# Designing a minibinder for a C-type lysozyme inhibitor domain protein

The surface under this binder consists of two helical stretches and their adjoining loops, with a mix of aromatic, polar and charged side chains. It belongs to a C-type lysozyme inhibitor domain-containing protein from Sphingomonadaceae. Nobody has measured binding here: every structure and outcome comes from a computed prediction.

Target: MTALAVLAACVPAPPQVPPSVPRPAPSQQPQPPAPPPANWQDAPQTPGDWRMTAPGAATFANGLVTLRCNRQAGTVTLTRTGSASSPALVVRTSDTARTLAASAGATGLSVDIPARDSLLDAMAFSKGRFALEAPGTATLYVPSWTEVSRVVQDCR

Starting binder: PNREPYEKLGLSEKELDEFLELIEKAMQLVIDNEGVDEREVEDEDFEIYLQKKEDGSWIARVKFKPKGVKYNIEADKNLNLVDYVVFR

This is the structural model for those sequences.
Amino acid sequence: MTALAVLAACVPAPPQVPPSVPRPAPSQQPQPPAPPPANWQDAPQTPGDWRMTAPGAATFANGLVTLRCNRQAGTVTLTRTGSASSPALVVRTSDTARTLAASAGATGLSVDIPARDSLLDAMAFSKGRFALEAPGTATLYVPSWTEVSRVVQDCR
Amino acid sequence: PNREPYEKLGLSEKELDEFLELIEKAMQLVIDNEGVDEREVEDEDFEIYLQKKEDGSWIARVKFKPKGVKYNIEADKNLNLVDYVVFR
Repeated sequence: MTALAVLAACVPAPPQVPPSVPRPAPSQQPQPPAPPPANWQDAPQTPGDWRMTAPGAATFANGLVTLRCNRQAGTVTLTRTGSASSPALVVRTSDTARTLAASAGATGLSVDIPARDSLLDAMAFSKGRFALEAPGTATLYVPSWTEVSRVVQDCR
Repeated sequence: PNREPYEKLGLSEKELDEFLELIEKAMQLVIDNEGVDEREVEDEDFEIYLQKKEDGSWIARVKFKPKGVKYNIEADKNLNLVDYVVFR
């Protein structure tokens, strides 16, 4: 009989301090994430549902956020809508936060994340939600539902 | 499963029963799918996180430490496991 070690209910994790910036050789130059607010995981989730739109593609809240596998490129494209004031996207999860250099388009920001990047695992397994922060826009608190995992797994 | 650690969460008896049932089902799915001997696994081999959606369905997330695998499991409102995704 397997007994279990079980996490208590969905208690939000303690706030995590963003990692300090190591000084690597320049290759992507977004700024390090600001320290998170002490209780960002307690912020209300952004309203909406995830929906698969095609094999390896999902949309949250009718296109507010999208994930799409680019299998030939070996990347997952993450988009979020909004007129950001600079081309940087912070992805914040229970385990880690990362600032990504983004492409600005007509409707918002887009980033390509390597399909095997551990950030995708952190998004898929973030407790309750992950956050998408773009300068000059409201932060989106996106539920970490199974659709996130399906897009990522389709790309691996 | 031992109910005592979960009685402190303020759950109703029904919610606690659902919580424990889903935990057992999720662990069993991982044990079966990974092909491990139940006698060789221990409680500490699993980290489990449960999330109930507004429509009454569930997500169960299981990290199975001995193989370093993670499961994202869907359950309907009747606690039937309906699909899962594995990160290896």

The binder has 88 residues, with two helices and four strands. Its strands face the target's Phe125, Trp145 and the helix bearing Arg150, while its helices touch the target's N-terminal segment. Each round makes one or two replacements in the parent sequence, the best design so far.

## Strand 1 and the Trp145 loop

Round 1. How is predicted binding affected by E44S+K53I?

Result: Negatively, by a wide margin. Binder position 44 is in a loop and makes no lasting contact as either glutamate or serine. Lys53, on strand 1, lies against the target's Trp145, and isoleucine loses that contact. The binder shifts, and its Glu74 gives up a salt bridge with the target's Arg150. Lysine's long chain may suit the face of an indole ring better than a short, branched one, although two replacements share the responsibility.

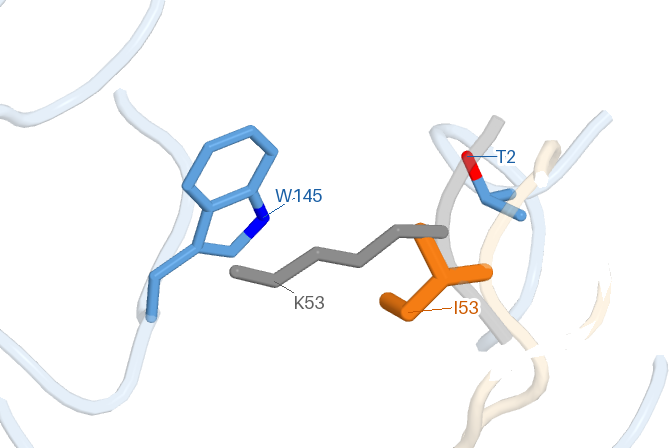
K53I near the target's Thr2 and Trp145, with the old side chain gray, the new one orange and target residues blue. Only one of the repeated predictions is pictured each time, with dashes for its possible hydrogen bonds; the discussion ignores those that don't recur across predictions.

Round 2. Is predicted binding preserved, improved or reduced following L50M+K53S?

Result: Greatly reduced. The model can no longer place the binder with confidence. Leu50, also on strand 1, has no steady contact with the target to lose. Serine at 53 is probably too short to cover Trp145 as lysine does, but an effect of the methionine cannot be excluded.

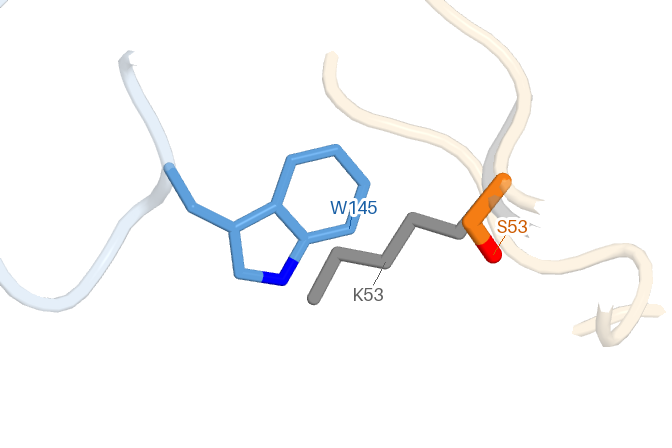
K53S beside the target's Trp145.

## The margins of the binding face

Round 3. Following F19Q+E74Q, how does the binder compare with the parent sequence?

Result: It is predicted to bind comparably, and the starting design stays. Phe19, in the binder's second helix, rests on the target's Ala9, a contact that glutamine drops. On strand 3, Glu74 lies against the target's Thr146 and pairs with Arg150, but also sits near the like-charged Glu147. Gln74 only grazes Thr146, so removing an attraction and a repulsion together may roughly balance. The binder shifts, bringing its Gln51 against the target's Gly128.

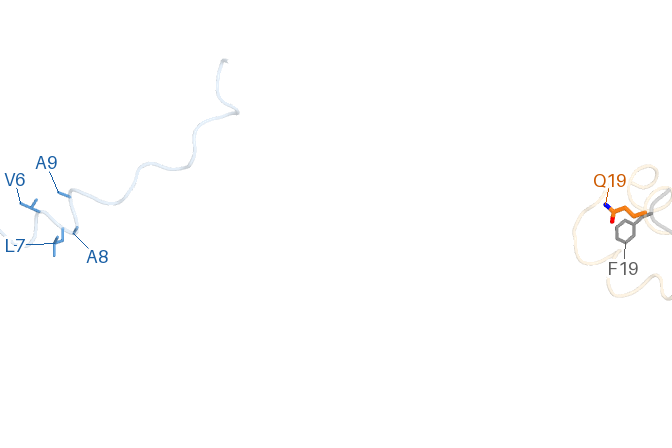
F19Q near the target's Val6, Leu7, Ala8 and Ala9.

Round 4. What does E38L+E44D do to predicted binding?

Result: Very little, and neither replacement is kept. Both positions lie in binder loops and form no stable contact with the target before or after. The pose moves, but losing one negative charge and shortening another acidic side chain seem to matter little here.

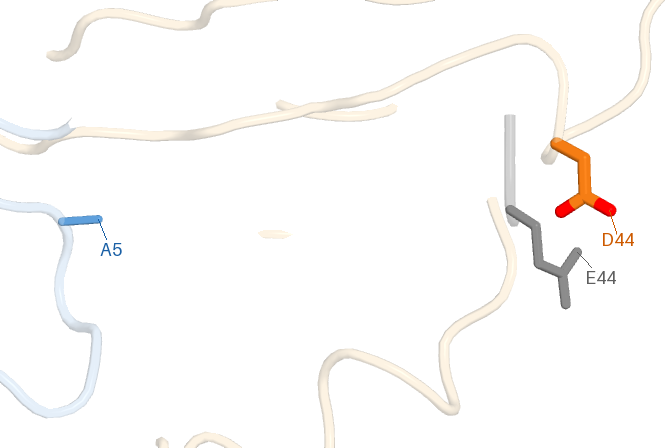
E44D with the target's Ala5.

Round 5. Does I31T+K70F preserve, improve or reduce predicted binding?

Result: It reduces it severely, leaving no reliable pose. Lys70, on strand 3, lies against the target's Phe125, and phenylalanine replaces that flexible, charged chain with a rigid ring. Ile31, in the second helix, does not engage the target, though a polar threonine there could disturb the binder's own packing. Either replacement could be responsible.

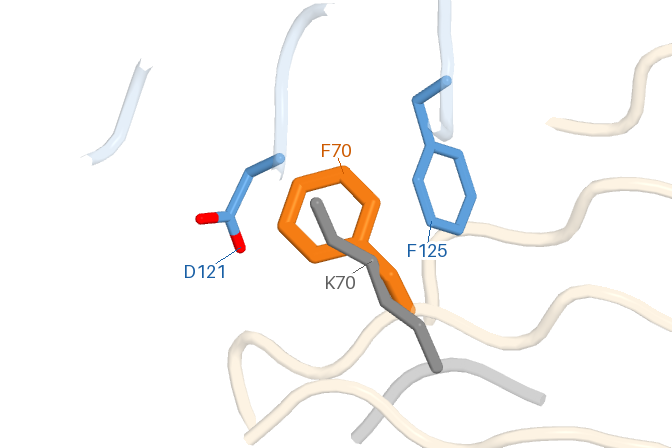
K70F near the target's Asp121 and Phe125.

Round 6. With I23V+E74Q, how does the binder measure up to the parent sequence?

Result: Predicted binding is about equal, so the parent sequence stands. Ile23, in the second helix, brushes the target's Val6, and the smaller valine loses that touch. Gln74 again keeps only a faint contact with Thr146 as the pose shifts. With two different partners giving the same outcome, the charge at 74 looks dispensable.

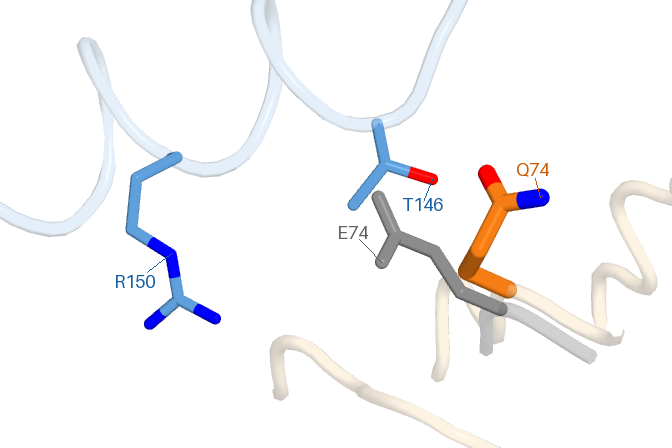
E74Q beside the target's Thr146 and Arg150.

## The sheet over Phe125, Trp145 and the Arg150 helix

Round 7. How is predicted binding affected by K53F alone?

Result: Very negatively, with no dependable placement of the binder. One might expect phenylalanine to stack on the target's Trp145, yet this single replacement shows that it is a poor substitute for Lys53. Together with the isoleucine and serine variants, it suggests that the site wants a long, flexible chain with a positive tip, which can interact favorably with an aromatic ring.

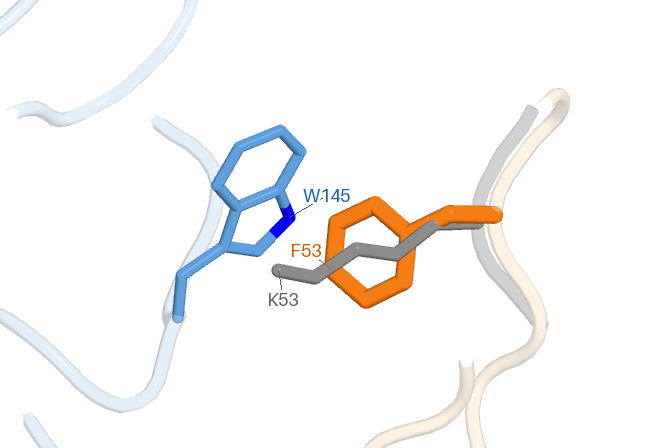
K53F beside the target's Trp145, with the variant laid onto the earlier design's pose.

Round 8. Is predicted binding preserved, improved or reduced following V85H?

Result: Sharply reduced, and the pose becomes uncertain. Val85, on strand 4, nestles against the target's Ser149, Arg150 and Gln153. Valine is compact and favors strands, whereas histidine is larger and more polar. It probably cannot sit as closely against this helix.

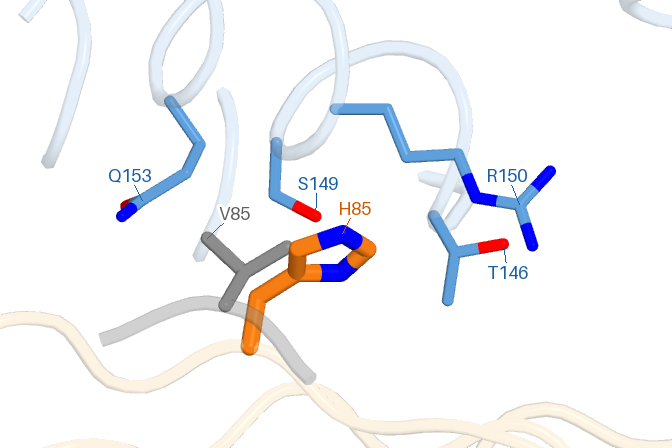
V85H among the target's Thr146, Ser149, Arg150 and Gln153.

Round 9. Following K70R, how does the binder compare with the parent sequence?

Result: It is predicted to bind better, and becomes the new parent sequence. Arg70 keeps lysine's contact with the target's Phe125 and, in an adjusted pose, adds a salt bridge to Asp121. Arginine's longer reach and broad charged tip plausibly let it serve both the ring and the acid. The phenylalanine tried earlier could offer no such charge.

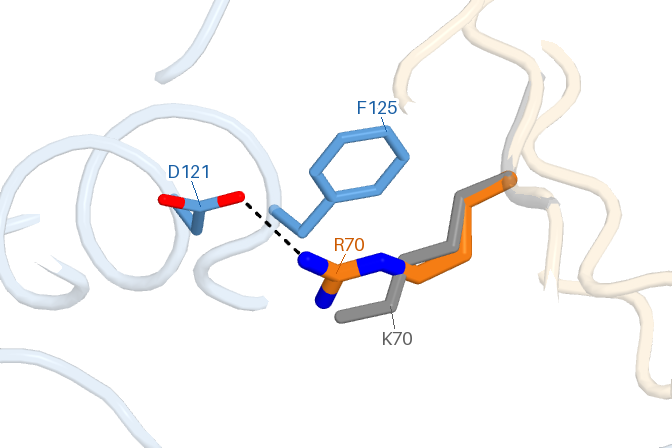
K70R with the target's Asp121 and Phe125, the old binder laid onto the new pose.

Round 10. What effect does K53I+K65E have on predicted binding?

Result: A strongly negative one, and the model cannot settle on a pose. The binder's Lys65 is a loop residue with no steady target contact, while Lys53 covers Trp145. The charge reversal at 65 may contribute, but every variant lacking Lys53 has fared badly, which makes that loss the likelier cause.

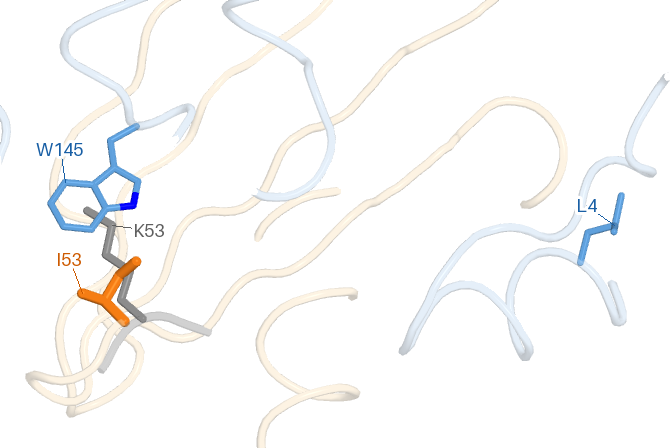
K53I near the target's Leu4 and Trp145.

Round 11. Is predicted binding preserved, improved or reduced by K65Y+I73Y?

Result: Reduced. Loop position 65 stays out of contact, and on strand 3 tyrosine loses the light touch of Ile73 on the target's Thr146. As the binder shifts, its Asn72 comes to rest on the target's Ser149 but loses a hydrogen bond to the Ala124 backbone, and Glu74 moves away from Glu147. The added bulk may reposition the strand, although the two tyrosines cannot be judged separately.

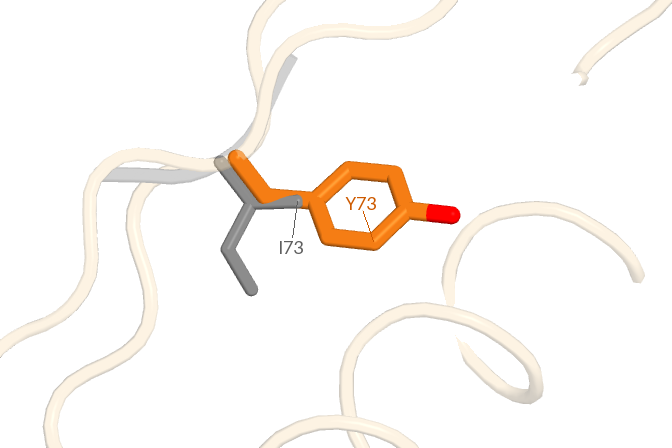
I73Y, with no target residue close enough to be drawn.

Round 12. After F87R, how does the binder compare with the parent sequence?

Result: It is predicted to bind far worse, with no trustworthy pose. Phe87, on strand 4, fits between the target's two helices, touching Asp121, Ala124, Phe125, Ser149 and Val152. Arginine might seem a good partner for Asp121, but it would bring a charge into a largely nonpolar hollow and remove the ring that fills it.

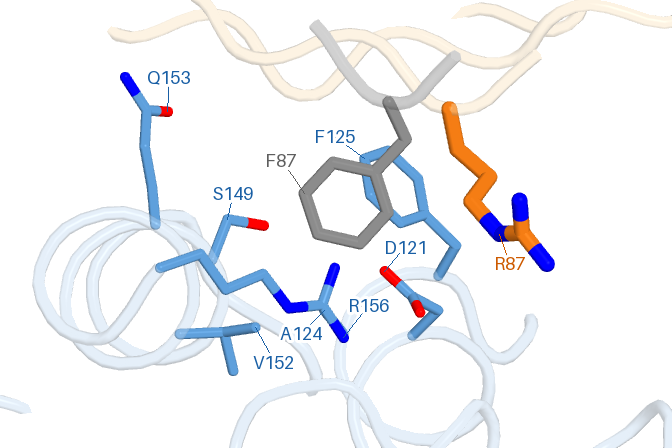
F87R among the target's Asp121, Ala124, Phe125, Ser149, Val152, Gln153 and Arg156.

Round 13. How is predicted binding affected by F46L+I59R?

Result: Negatively, and heavily so; the binder's position is no longer well defined. Ile59, on strand 2, joins Lys53 against the target's Trp145. Arginine may spoil that nonpolar fit and crowd positive charge beside the lysine. Phe46, on strand 1, makes no steady target contact, but shrinking it could affect the fold, so the cause remains open.

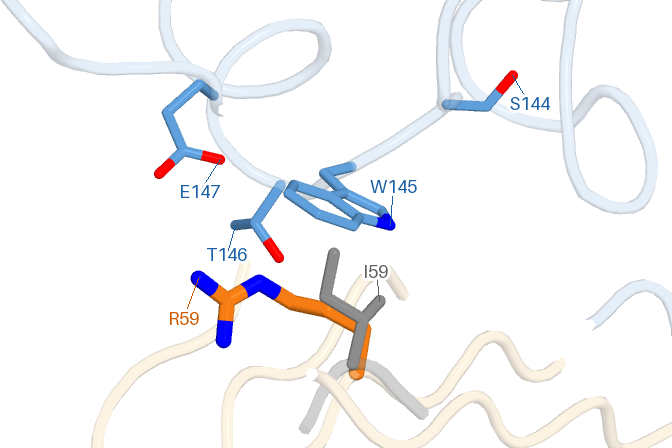
I59R near the target's Ser144, Trp145, Thr146 and Glu147.

## The rim and the loop beyond Phe125

Round 14. Does L20I preserve, improve or reduce predicted binding?

Result: It preserves it, and the parent sequence is unchanged. Neither leucine nor its isomer engages the target from this spot in the second helix. The pose shifts, and the target's Arg150 trades its salt bridge with Glu74 for a hydrogen bond with the backbone of the binder's Tyr84, apparently an even exchange.

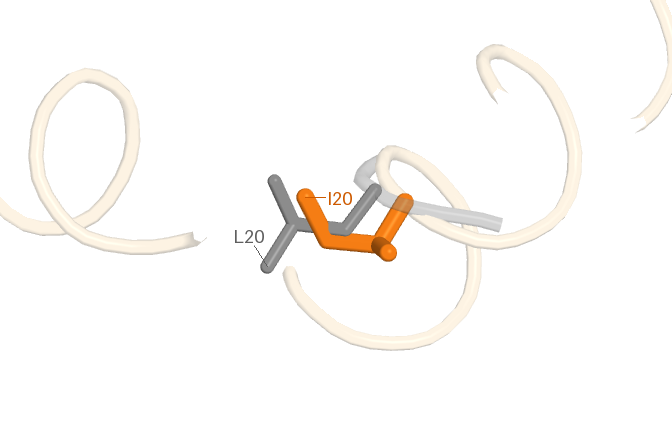
L20I, with no target residue near enough to be drawn.

Round 15. Following D43F+Q51G, how does the binder compare with the parent sequence?

Result: Its predicted binding is much weaker, and no convincing pose emerges. Asp43 is in a loop without steady target contact, while Gln51, on strand 1, skims the target's Gly128 and Trp145. Such light contacts hardly explain so large a loss. Glycine may loosen the strand that carries Lys53, or the new phenylalanine may alter the loop.

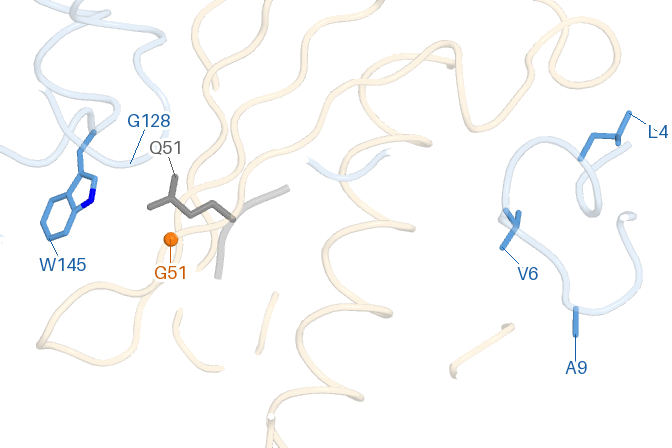
Q51G near the target's Gly128 and Trp145, with Leu4, Val6 and Ala9 also drawn.

Round 16. How is predicted binding affected by K67L+L81I?

Result: Positively, and both replacements join the parent sequence. Neither loop position holds a contact with the target before or after. In the shifted pose, the binder's Asn72 settles on Ser149 and its Tyr84 backbone bonds to Arg150. Meanwhile Arg61 stops resting on the target's Ser144, and Glu74 leaves Thr146 and Arg150. Similar changes have appeared without benefit, so the contacts do not clearly explain the gain.

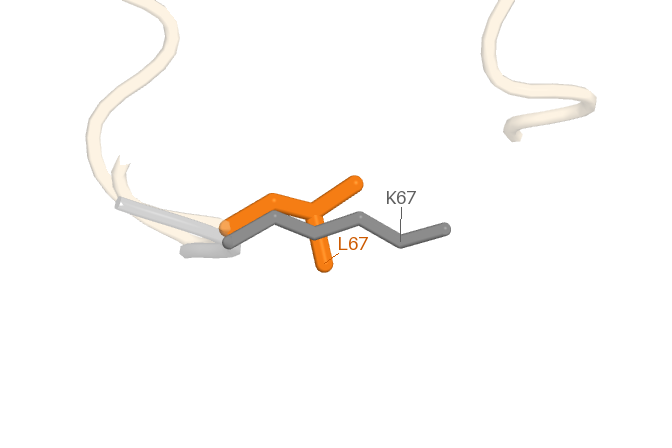
K67L, with no target residue within drawing distance.

Round 17. Is predicted binding preserved, improved or reduced following I23M+R61L?

Result: Improved, and both are carried forward. Position 23, in the second helix, has no steady target contact with either side chain. Arg61, on strand 2, touches the target's Phe125 and hydrogen-bonds to the backbone of Ala124, Phe125, Ser126 and Ser144. Leucine keeps only the Phe125 contact.

The binder shifts, and its Tyr49 now lies against the target's Gly128 instead of bonding to it. The binder's Gln51 forms hydrogen bonds to the Gly128 backbone and to the target's Gln45. A smaller nonpolar side chain may let the sheet seat better without burying a charge, though Met23 could share the credit.

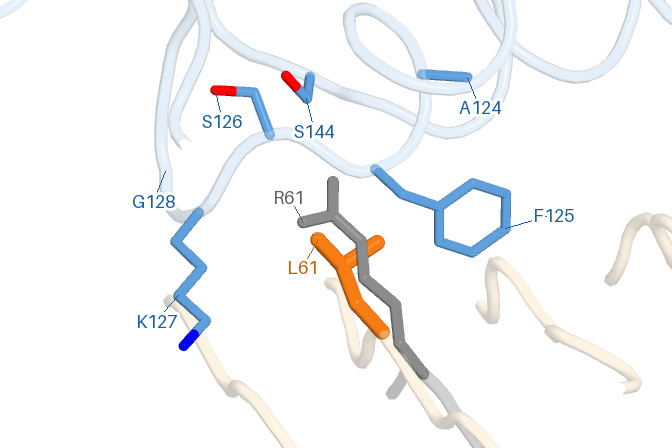
R61L beside the target's Ala124, Phe125, Ser126, Lys127, Gly128 and Ser144.

## The whole interface

The best design carries I23M+R61L+K67L+K70R+L81I. It is predicted to bind far better than the starting design, with a confidently modelled interface.

Final binder: PNREPYEKLGLSEKELDEFLELMEKAMQLVIDNEGVDEREVEDEDFEIYLQKKEDGSWIALVKFKPLGVRYNIEADKNLNIVDYVVFR

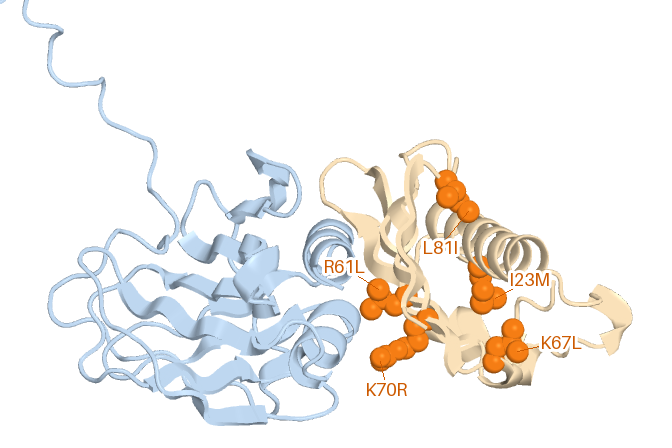
The final complex, with the target pale blue, the binder pale orange and side chains that differ from the start shown as orange spheres.

What does this target want from a binder? The predictions favor a sheet that covers its Phe125, its Trp145 and the adjacent helices. They favor the aromatic Phe87 between the helices, the compact Val85 against the Arg150 helix, and the long, positive Lys53 on Trp145, with nonpolar Ile59 alongside. At Phe125 they favor Arg70, which also reaches Asp121, and probably the nonpolar Leu61.

Polar contacts surround this core in the final model. The binder's Gln51 bonds to Gln45 and Gly128, its Asn72 to Ser144, Thr146 and Ser149, and its Asp83 pairs with Arg150. The backbone of its Tyr84 and Val86 bonds to Arg150 and Gln153. The charge at binder position 74 and the helix contacts with the target's N-terminal segment appear optional.

The predictions argue most clearly against replacing Lys53, placing histidine at 85 or putting arginine at 87. On the less certain evidence of paired replacements, they also discourage arginine at 59, glycine at 51 and bulky rings at 70 or 73.